# Binder Mutations against a Cyclic Nucleotide-Binding Domain-Containing Protein

The target is a cyclic nucleotide-binding domain-containing protein from unclassified Betaproteobacteria.

Target sequence: MLAALAKGLGPTNSARYEKGKTIMTEGQAGAMMYVVLEGRVAVSIQGKVVERVGPGGVLGEMALIDQSPRAATALAETDSVLLTLNRGVFLQLVKTQPEFGVALLAATAERVRFMASR

Starting binder sequence: MSKKEKKEKKLKKLPPSEYHVAIFFIARKELMKVLKDAVENGGETWEEVEKKVDKIVEEAEELIKEYRNQ

The predicted pose of the binder on its target:
Amino acid sequence: MLAALAKGLGPTNSARYEKGKTIMTEGQAGAMMYVVLEGRVAVSIQGKVVERVGPGGVLGEMALIDQSPRAATALAETDSVLLTLNRGVFLQLVKTQPEFGVALLAATAERVRFMASR
Amino acid sequence: MSKKEKKEKKLKKLPPSEYHVAIFFIARKELMKVLKDAVENGGETWEEVEKKVDKIVEEAEELIKEYRNQ
């Protein structure tokens, strides 16, 4: 759902990450969120994998809200393709595609449930 | 009118782009508060956290639907 909605805004900004490549690093500044299109991404905190994210899953959205450092490291566990969204594109999607905003809230809620249950 | 109802009435006067953004950021802020409270306090059960999270998302979805239908 998220990937389809994001692609509907015109040219897509996707990137390929070979197995083993780091997408974002815990503690670094970041201005992008990502939607996994293909593959699987391992998300780790302090060296411990806390989540594995497949197609349709979201990464890095927290930095778009409060400009905080990355809360986790994301690494391509398999060859992966990710859609990249900067803050401007993200805001445009929320403004014009309310279903995107709702879907992103649902994904964020799942992450909150998961992180709070640890 | 309650505070919540006054806020909702003001928000619904916004143009669509501003309304969608406002609802998203309000709901997101509420979700982050639930996470913060759960991490810092630790006194809540998993069920209590789940109910708060579900309610936040459901209210945001309902507000979007109501706006679209007016």

All structures and effects described here were computed from models and interface scores; none was measured by experiment.

## V53Y

It seems that the V53Y variant binds the target less strongly than the running best, here the starting design, though this is only a prediction. V53 sat on the binder's helix 3, where its small, greasy side chain packed against the target's A109 and R113. The model of the variant was too uncertain to show what Y53 touched. A likely reason for the loss is that a bulky ring with a polar hydroxyl suited this spot poorly. The starting design was kept.

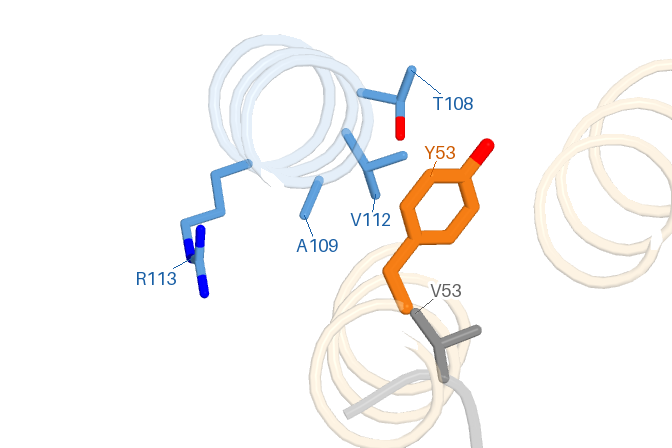
Close-up of V53Y, with the old side chain in gray, the new one in orange and the target's T108, A109, V112 and R113 in blue. Each close-up shows one of several predicted models, with close polar atoms joined by dashes; only those that persist from model to model count as bonds in the text.

## E61K

Carrying E61K, the binder was, in relation to the running best, unchanged in predicted binding. The mutation reversed a charge on helix 3, yet E61 and K61 both packed on the target's V102. Both side chains have a flexible hydrocarbon portion that can lie against a greasy valine, which may be why the charge mattered little. Elsewhere, the binder's E18 gained a salt bridge with the target's K95, V21 reached V94 and V49 reached A116, while S17 lost its contact with K95. These shifts brought no predicted net gain, and the starting design stayed in place.

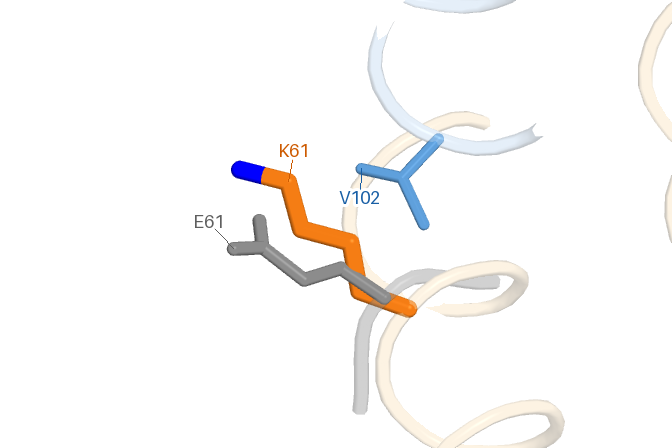
Close-up of E61K beside the target's V102.

## R68Y

The predicted outcome of R68Y for engagement of the target was a loss. R68, toward the end of helix 3, had formed a salt bridge with the target's E99. Tyrosine carries no positive charge and could not replace that bridge, but it also brought in a large ring, and one variant could not separate the two effects. The modelled placement of Y68 was not reliable enough to settle the matter. The running best did not change.

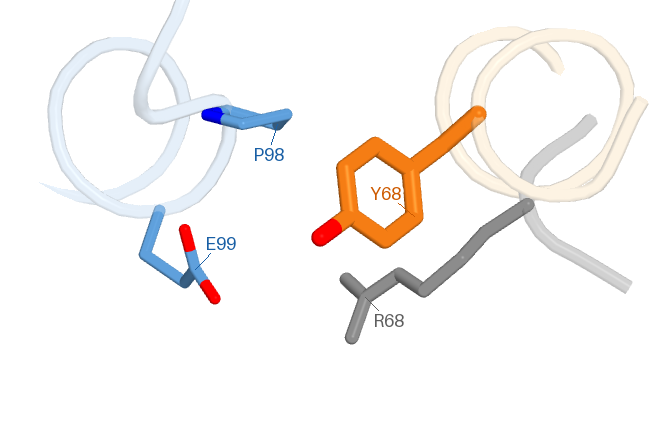
Close-up of R68Y, with the target's P98 and E99.

## F24M/R28K/R68D

The thing to know about F24M/R28K/R68D is that it was predicted to weaken the interaction with the target severely. In the running best, F24 on helix 2 packed on six target residues: I65, F90, V94, G101, L104 and L105. R28, one helical turn along, packed on I65, and R68 paired with E99. The variant gave no dependable picture of the new contacts. Placing D68 near the acidic E99 would be expected to replace attraction with repulsion, but with three mutations made together, the loss could not be assigned to any one of them. The triple variant was dropped.

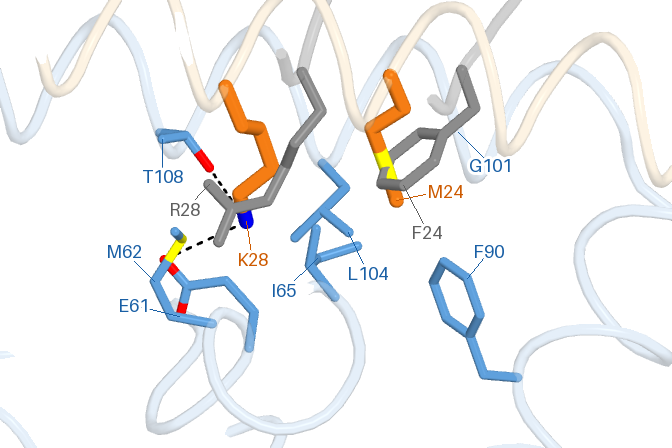
Close-up of F24M and R28K, with the target's E61, M62, I65, F90, G101, L104 and T108.

## H20A

H20A on the target: probable impairment, according to the model. The side chain of H20, on helix 2, had made a hydrogen bond to the backbone of the target's K95 and had also packed on P98. Alanine has no polar group with which to form that bond and little surface to cover the proline, which probably accounts for the loss, although the variant's own pose was uncertain. H20 was retained.

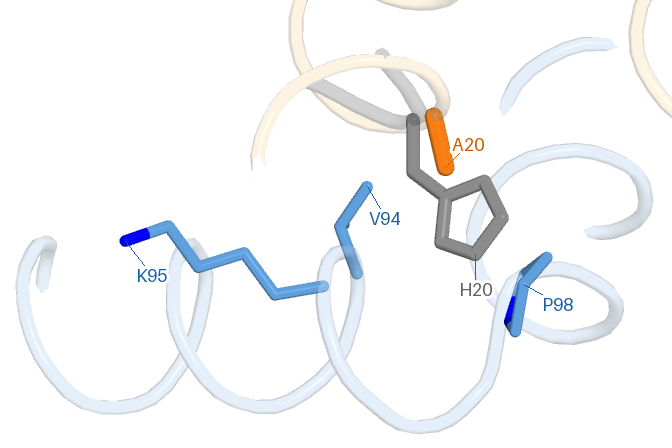
Close-up of H20A, with the target's V94, K95 and P98.

## F25Y

It seems, from the prediction, that the F25Y variant binds the target less strongly than the running best. F25 lay on helix 2 and packed on the target's I65 and L91, both greasy. Tyrosine keeps the aromatic ring and adds a hydroxyl, so the likely problem was a polar group placed in oily surroundings. The new contacts could not be read with confidence. Phenylalanine remained at position 25.

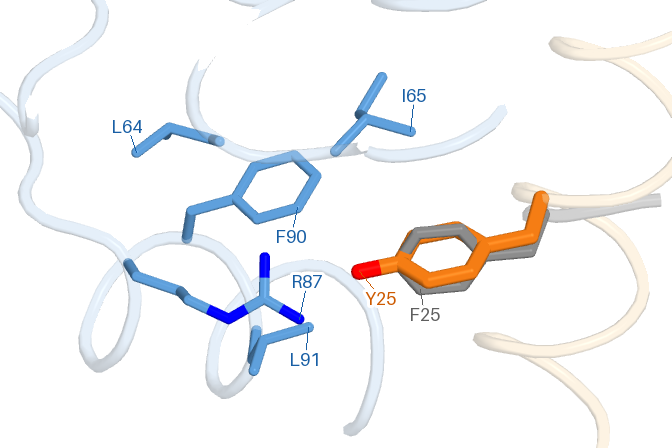
Close-up of F25Y, with the target's L64, I65, R87, F90 and L91.

## R68N

Carrying R68N, the binder was, in relation to the running best, unchanged in predicted binding. The salt bridge from R68 to the target's E99 disappeared, and N68 made only a marginal contact with P98. Elsewhere, the binder's W46 gained packing on R113. Since asparagine also lacks the positive charge, losing the salt bridge does not seem enough to explain the poor result of R68Y; the bulky ring is a more plausible culprit. With no predicted advantage, R68N was not carried forward.

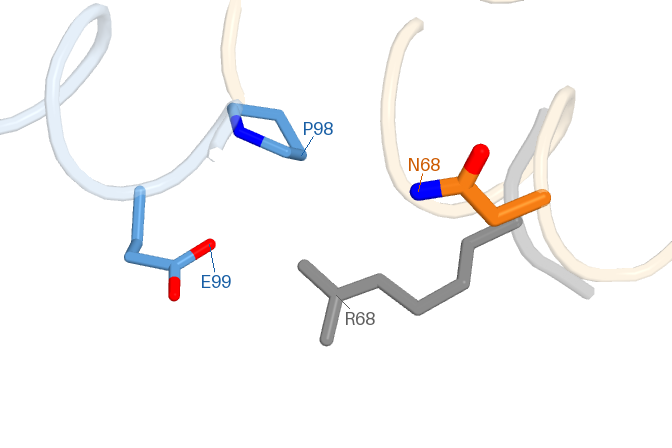
Close-up of R68N, with the target's P98 and E99.

## F24E/V53A/D54S

The outcome of F24E/V53A/D54S for engagement of the target was a loss, by prediction. The mutations affected three contacts of the running best: F24's broad packing among greasy target residues, V53's packing on A109 and R113, and a salt bridge from D54 to R113. A negative charge at position 24 would be expected to sit badly in that oily setting. Still, the changes came as a set, the modelled interface was unclear, and their separate costs remained unknown. The running best stood.

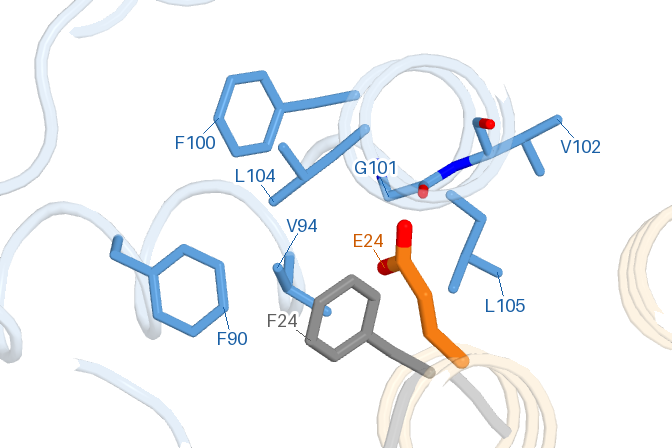
Close-up of F24E, with the variant laid onto the earlier design's pose and the target's F90, V94, F100, G101, V102, L104 and L105 drawn.

## V53D

The thing to know about V53D is that it was predicted to weaken the interaction with the target by a large margin. Valine at this helix 3 position had packed on A109 and R113. Aspartate might have been expected to pair with the positively charged R113, but no trustworthy contact of that kind emerged. The probable reason for the loss is that a charged side chain was a poor replacement for a greasy one beside A109. V53 was kept.

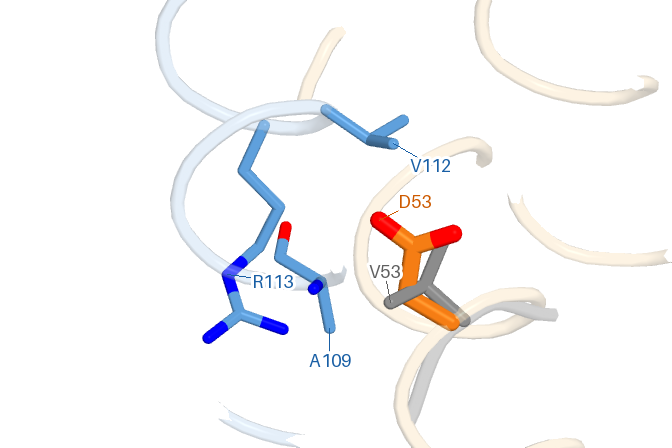
Close-up of V53D, with the target's A109, V112 and R113.

## F24R/F25L/V53W

F24R/F25L/V53W on the target: probable impairment, as computed. Two neighboring aromatics on helix 2 and the valine on helix 3 were replaced at once. F24 had packed on its six-residue patch, F25 on I65 and L91, and V53 on A109 and R113. Arginine's charge was an unlikely match for the patch around F24, but the model could not show the new contacts reliably, and the three effects could not be separated. None of the mutations was carried forward.

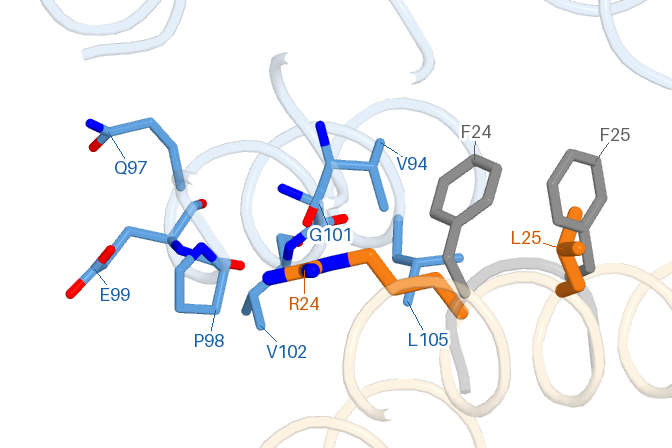
Close-up of F24R and F25L, with the variant laid onto the earlier design's pose and the target's V94, Q97, P98, E99, G101, V102 and L105 drawn.

## P16L

It seems that the P16L variant binds the target less strongly than the running best, again as a prediction. P16, at the beginning of helix 2, had only a faint contact with the target's K95, and the position of L16 was not modelled with confidence. So slight a contact does not explain the loss. Proline was kept.

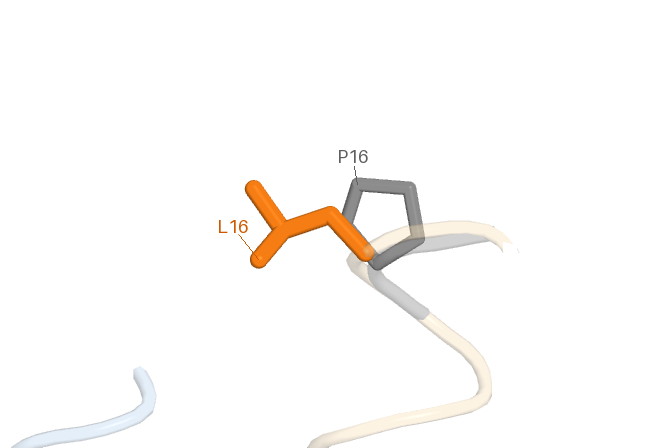
Close-up of P16L, with the variant laid onto the earlier design's pose and no target residue close enough to be drawn.

## F24L

Carrying F24L, the binder was, in relation to the running best, impaired in predicted binding. This variant tested position 24 alone. Leucine is as greasy as the position seems to require, but it is smaller than phenylalanine and has no aromatic ring. It probably filled the space among I65, F90, V94, G101, L104 and L105 less completely, though its pose was too doubtful to confirm this. F24 stayed.

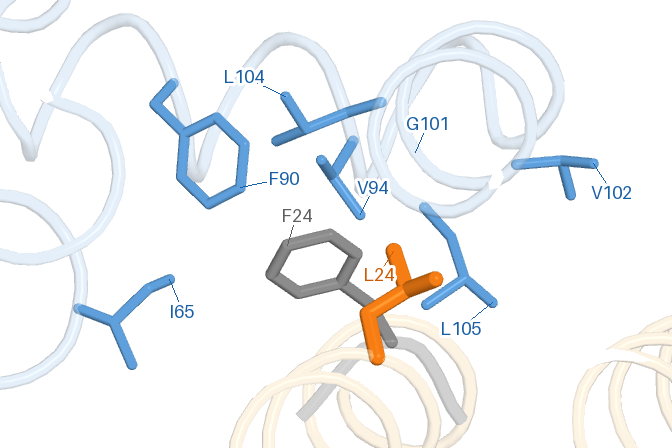
Close-up of F24L, with the target's I65, F90, V94, G101, V102, L104 and L105.

## W46H

The predicted outcome of W46H for engagement of the target was an improvement. W46, on helix 3, had packed on the target's S117, and H46 did the same. Histidine is smaller and more polar than tryptophan, which may suit a serine neighbor better. Elsewhere, the binder's V21 gained packing on V94 and I64 on V102, while S17 lost its contact with K95. The variant with H46 became the running best.

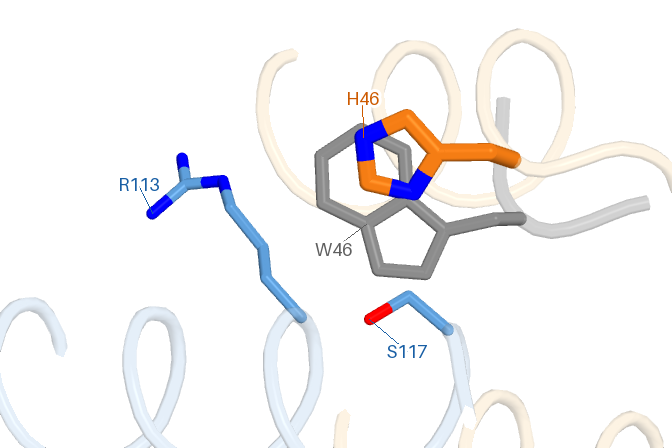
Close-up of W46H, with the target's R113 and S117.

## L31G

The thing to know about L31G is that it was predicted to weaken the interaction with the target greatly. L31, on helix 2, had packed on T108 and A109. Glycine has no side chain with which to cover them, and this is the likely source of the loss, even though the variant's pose could not be trusted in detail. The running best, with H46, kept its leucine.

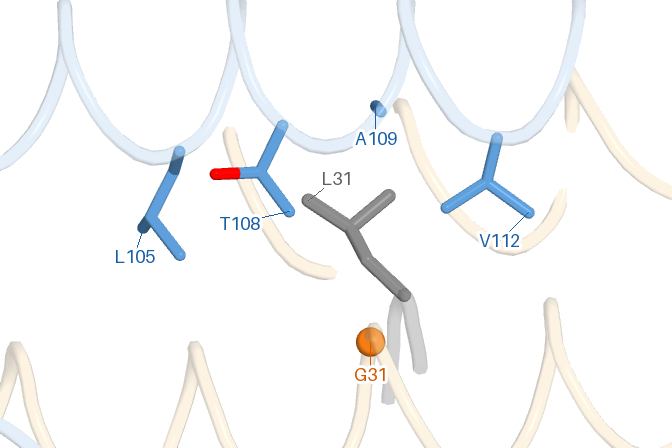
Close-up of L31G, with the target's L105, T108, A109 and V112.

## R28Y

R28Y on the target: probable improvement, according to the prediction. R28 on helix 2 had packed only on I65; Y28 packed on the target's E61, I65 and T108. The broad aromatic ring probably covered this mixed surface better than arginine had. Other contacts were exchanged: F25 gained F90 but lost L91, V53 gained V112, M32 lost M62 and L35 lost A116. Y28 joined H46 in the running best.

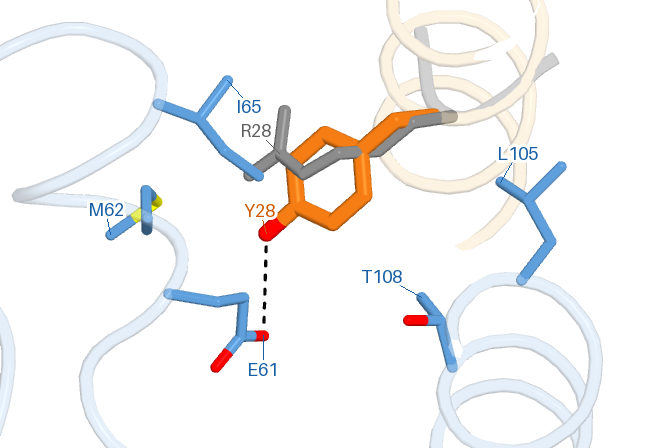
Close-up of R28Y, with the target's E61, M62, I65, L105 and T108.

## S17G

It seems that the S17G variant binds the target more strongly than the running best, as far as the prediction goes. Both S17 and G17, near the start of helix 2, made only a marginal contact with K95, so the local contacts do not explain the gain. Elsewhere, F25 regained L91, Y28 reached D66 and A38 reached A116, while V53 lost R113 and I64 lost V102. G17 was carried forward.

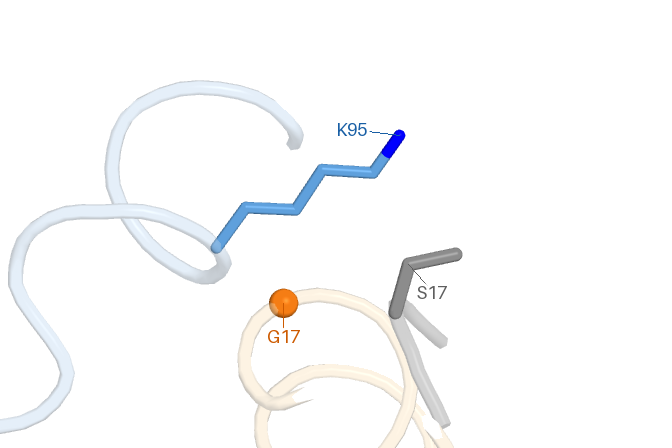
Close-up of S17G, with the target's K95.

## L31I/V53L/I64L

Carrying L31I/V53L/I64L, the binder was, in relation to the running best, improved in predicted binding. All three mutations exchanged one greasy side chain for another. I31 kept L31's contacts with L105, T108 and A109 and added V112. L53 kept V53's packing on A109 and V112 and added R113, perhaps because leucine is longer. L64 packed on P98, as I64 had. Elsewhere, H20 gained packing on K95 and V49 lost A116. The credit could not be divided among the three, and all were carried forward together.

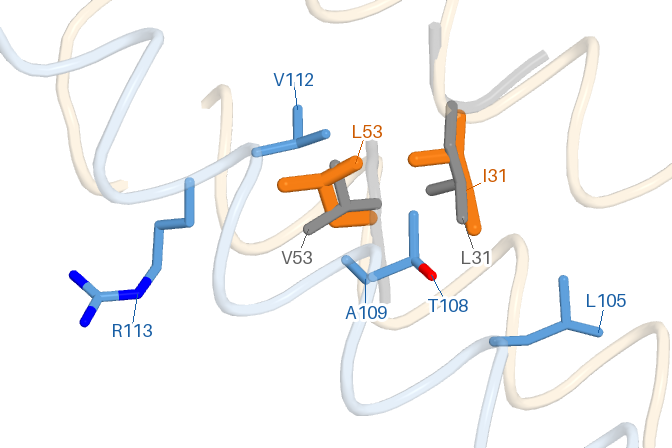
Close-up of L31I and V53L, with the target's L105, T108, A109, V112 and R113.

## F24I

The predicted outcome of F24I for engagement of the target was a loss. Here the contacts could be followed: I24 still packed on V94, G101 and L105 and gained V102, but it no longer reached I65, F90 or L104. Isoleucine is smaller than phenylalanine and has no ring, which fits the narrower coverage. Y28 gained packing on, and a hydrogen bond to, the target's E61, while V57 lost A106. Those gains evidently did not compensate, and F24 was retained.

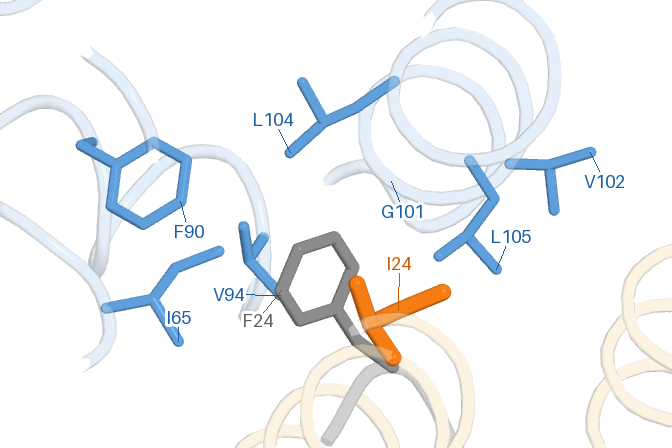
Close-up of F24I, with the target's I65, F90, V94, G101, V102, L104 and L105.

## Y28H/A60F/L64I

The thing to know about Y28H/A60F/L64I is that it was predicted to weaken the interaction with the target severely. Y28 had packed on I65, D66 and T108 and made a hydrogen bond to D66; H28 kept only I65. On helix 3, A60 had scarcely met L105, whereas F60 packed on G101, V102 and L105. I64 packed on P98, just as L64 had. D54 gained a salt bridge with R113, but H20 lost K95 and V57 lost L105. The reduced contact at position 28 may have contributed, though the combined variant cannot prove it. The running best remained as it was.

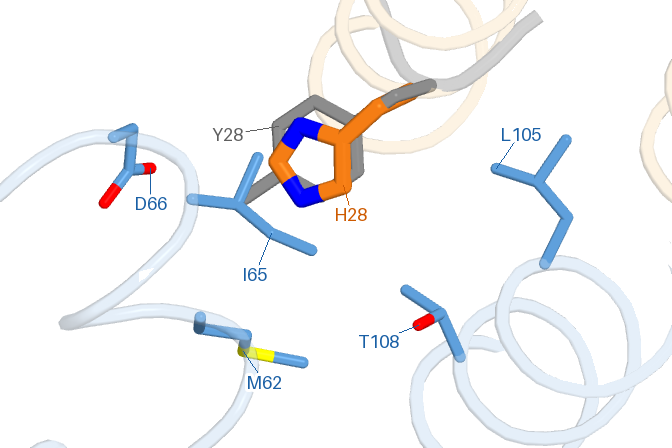
Close-up of Y28H, with the target's M62, I65, D66, L105 and T108.

## The Final Design

The overall best was the variant reached with L31I/V53L/I64L, which also carried W46H, R28Y and S17G. It was predicted to bind far better than the starting design, and its modelled interface was confident. In it, the side chain of H46 made a hydrogen bond to the backbone of S117 as well as packing there.

Final binder sequence: MSKKEKKEKKLKKLPPGEYHVAIFFIAYKEIMKVLKDAVENGGETHEEVEKKLDKIVEEAEELLKEYRNQ

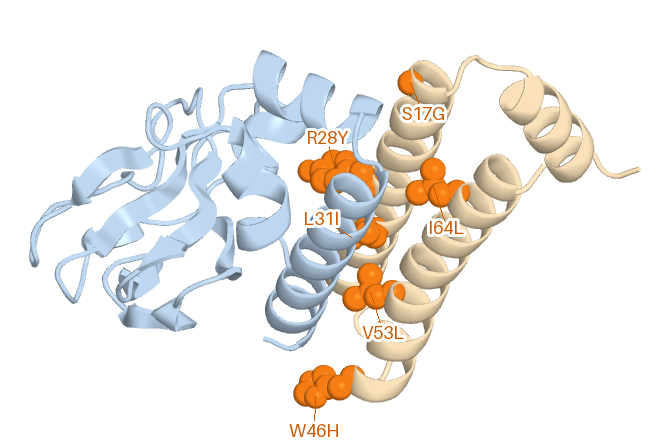
The whole final complex, with the target in pale blue, the binder in pale orange and the side chains that differ from the start as orange spheres.

## What This Target Wants from a Binder

The predictions favor a greasy helix 2 with a large aromatic at its center. Position 24 calls for phenylalanine: leucine and isoleucine each lost when tested alone, and methionine, glutamate and arginine appeared only in losing combinations. Position 25 also favors phenylalanine over tyrosine. At position 31, a greasy side chain is needed, and glycine should be avoided; isoleucine looks suitable, but its benefit was not isolated.

Polar groups help where they have a partner. H20 is worth keeping for its bond to the backbone of K95, and histidine was favored over tryptophan beside S117. Tyrosine was favored over arginine at position 28, where it can meet both I65 and D66.

Position 53 on helix 3 favors a greasy, non-aromatic side chain. Aspartate and tyrosine both lost there, while leucine was favored only as part of a group. Positions 61 and 68 seem more forgiving: reversing the charge at 61 or removing it at 68 changed little, although tyrosine at 68 is best avoided. Finally, G17 was favored and L16 was not, for reasons the contacts do not reveal.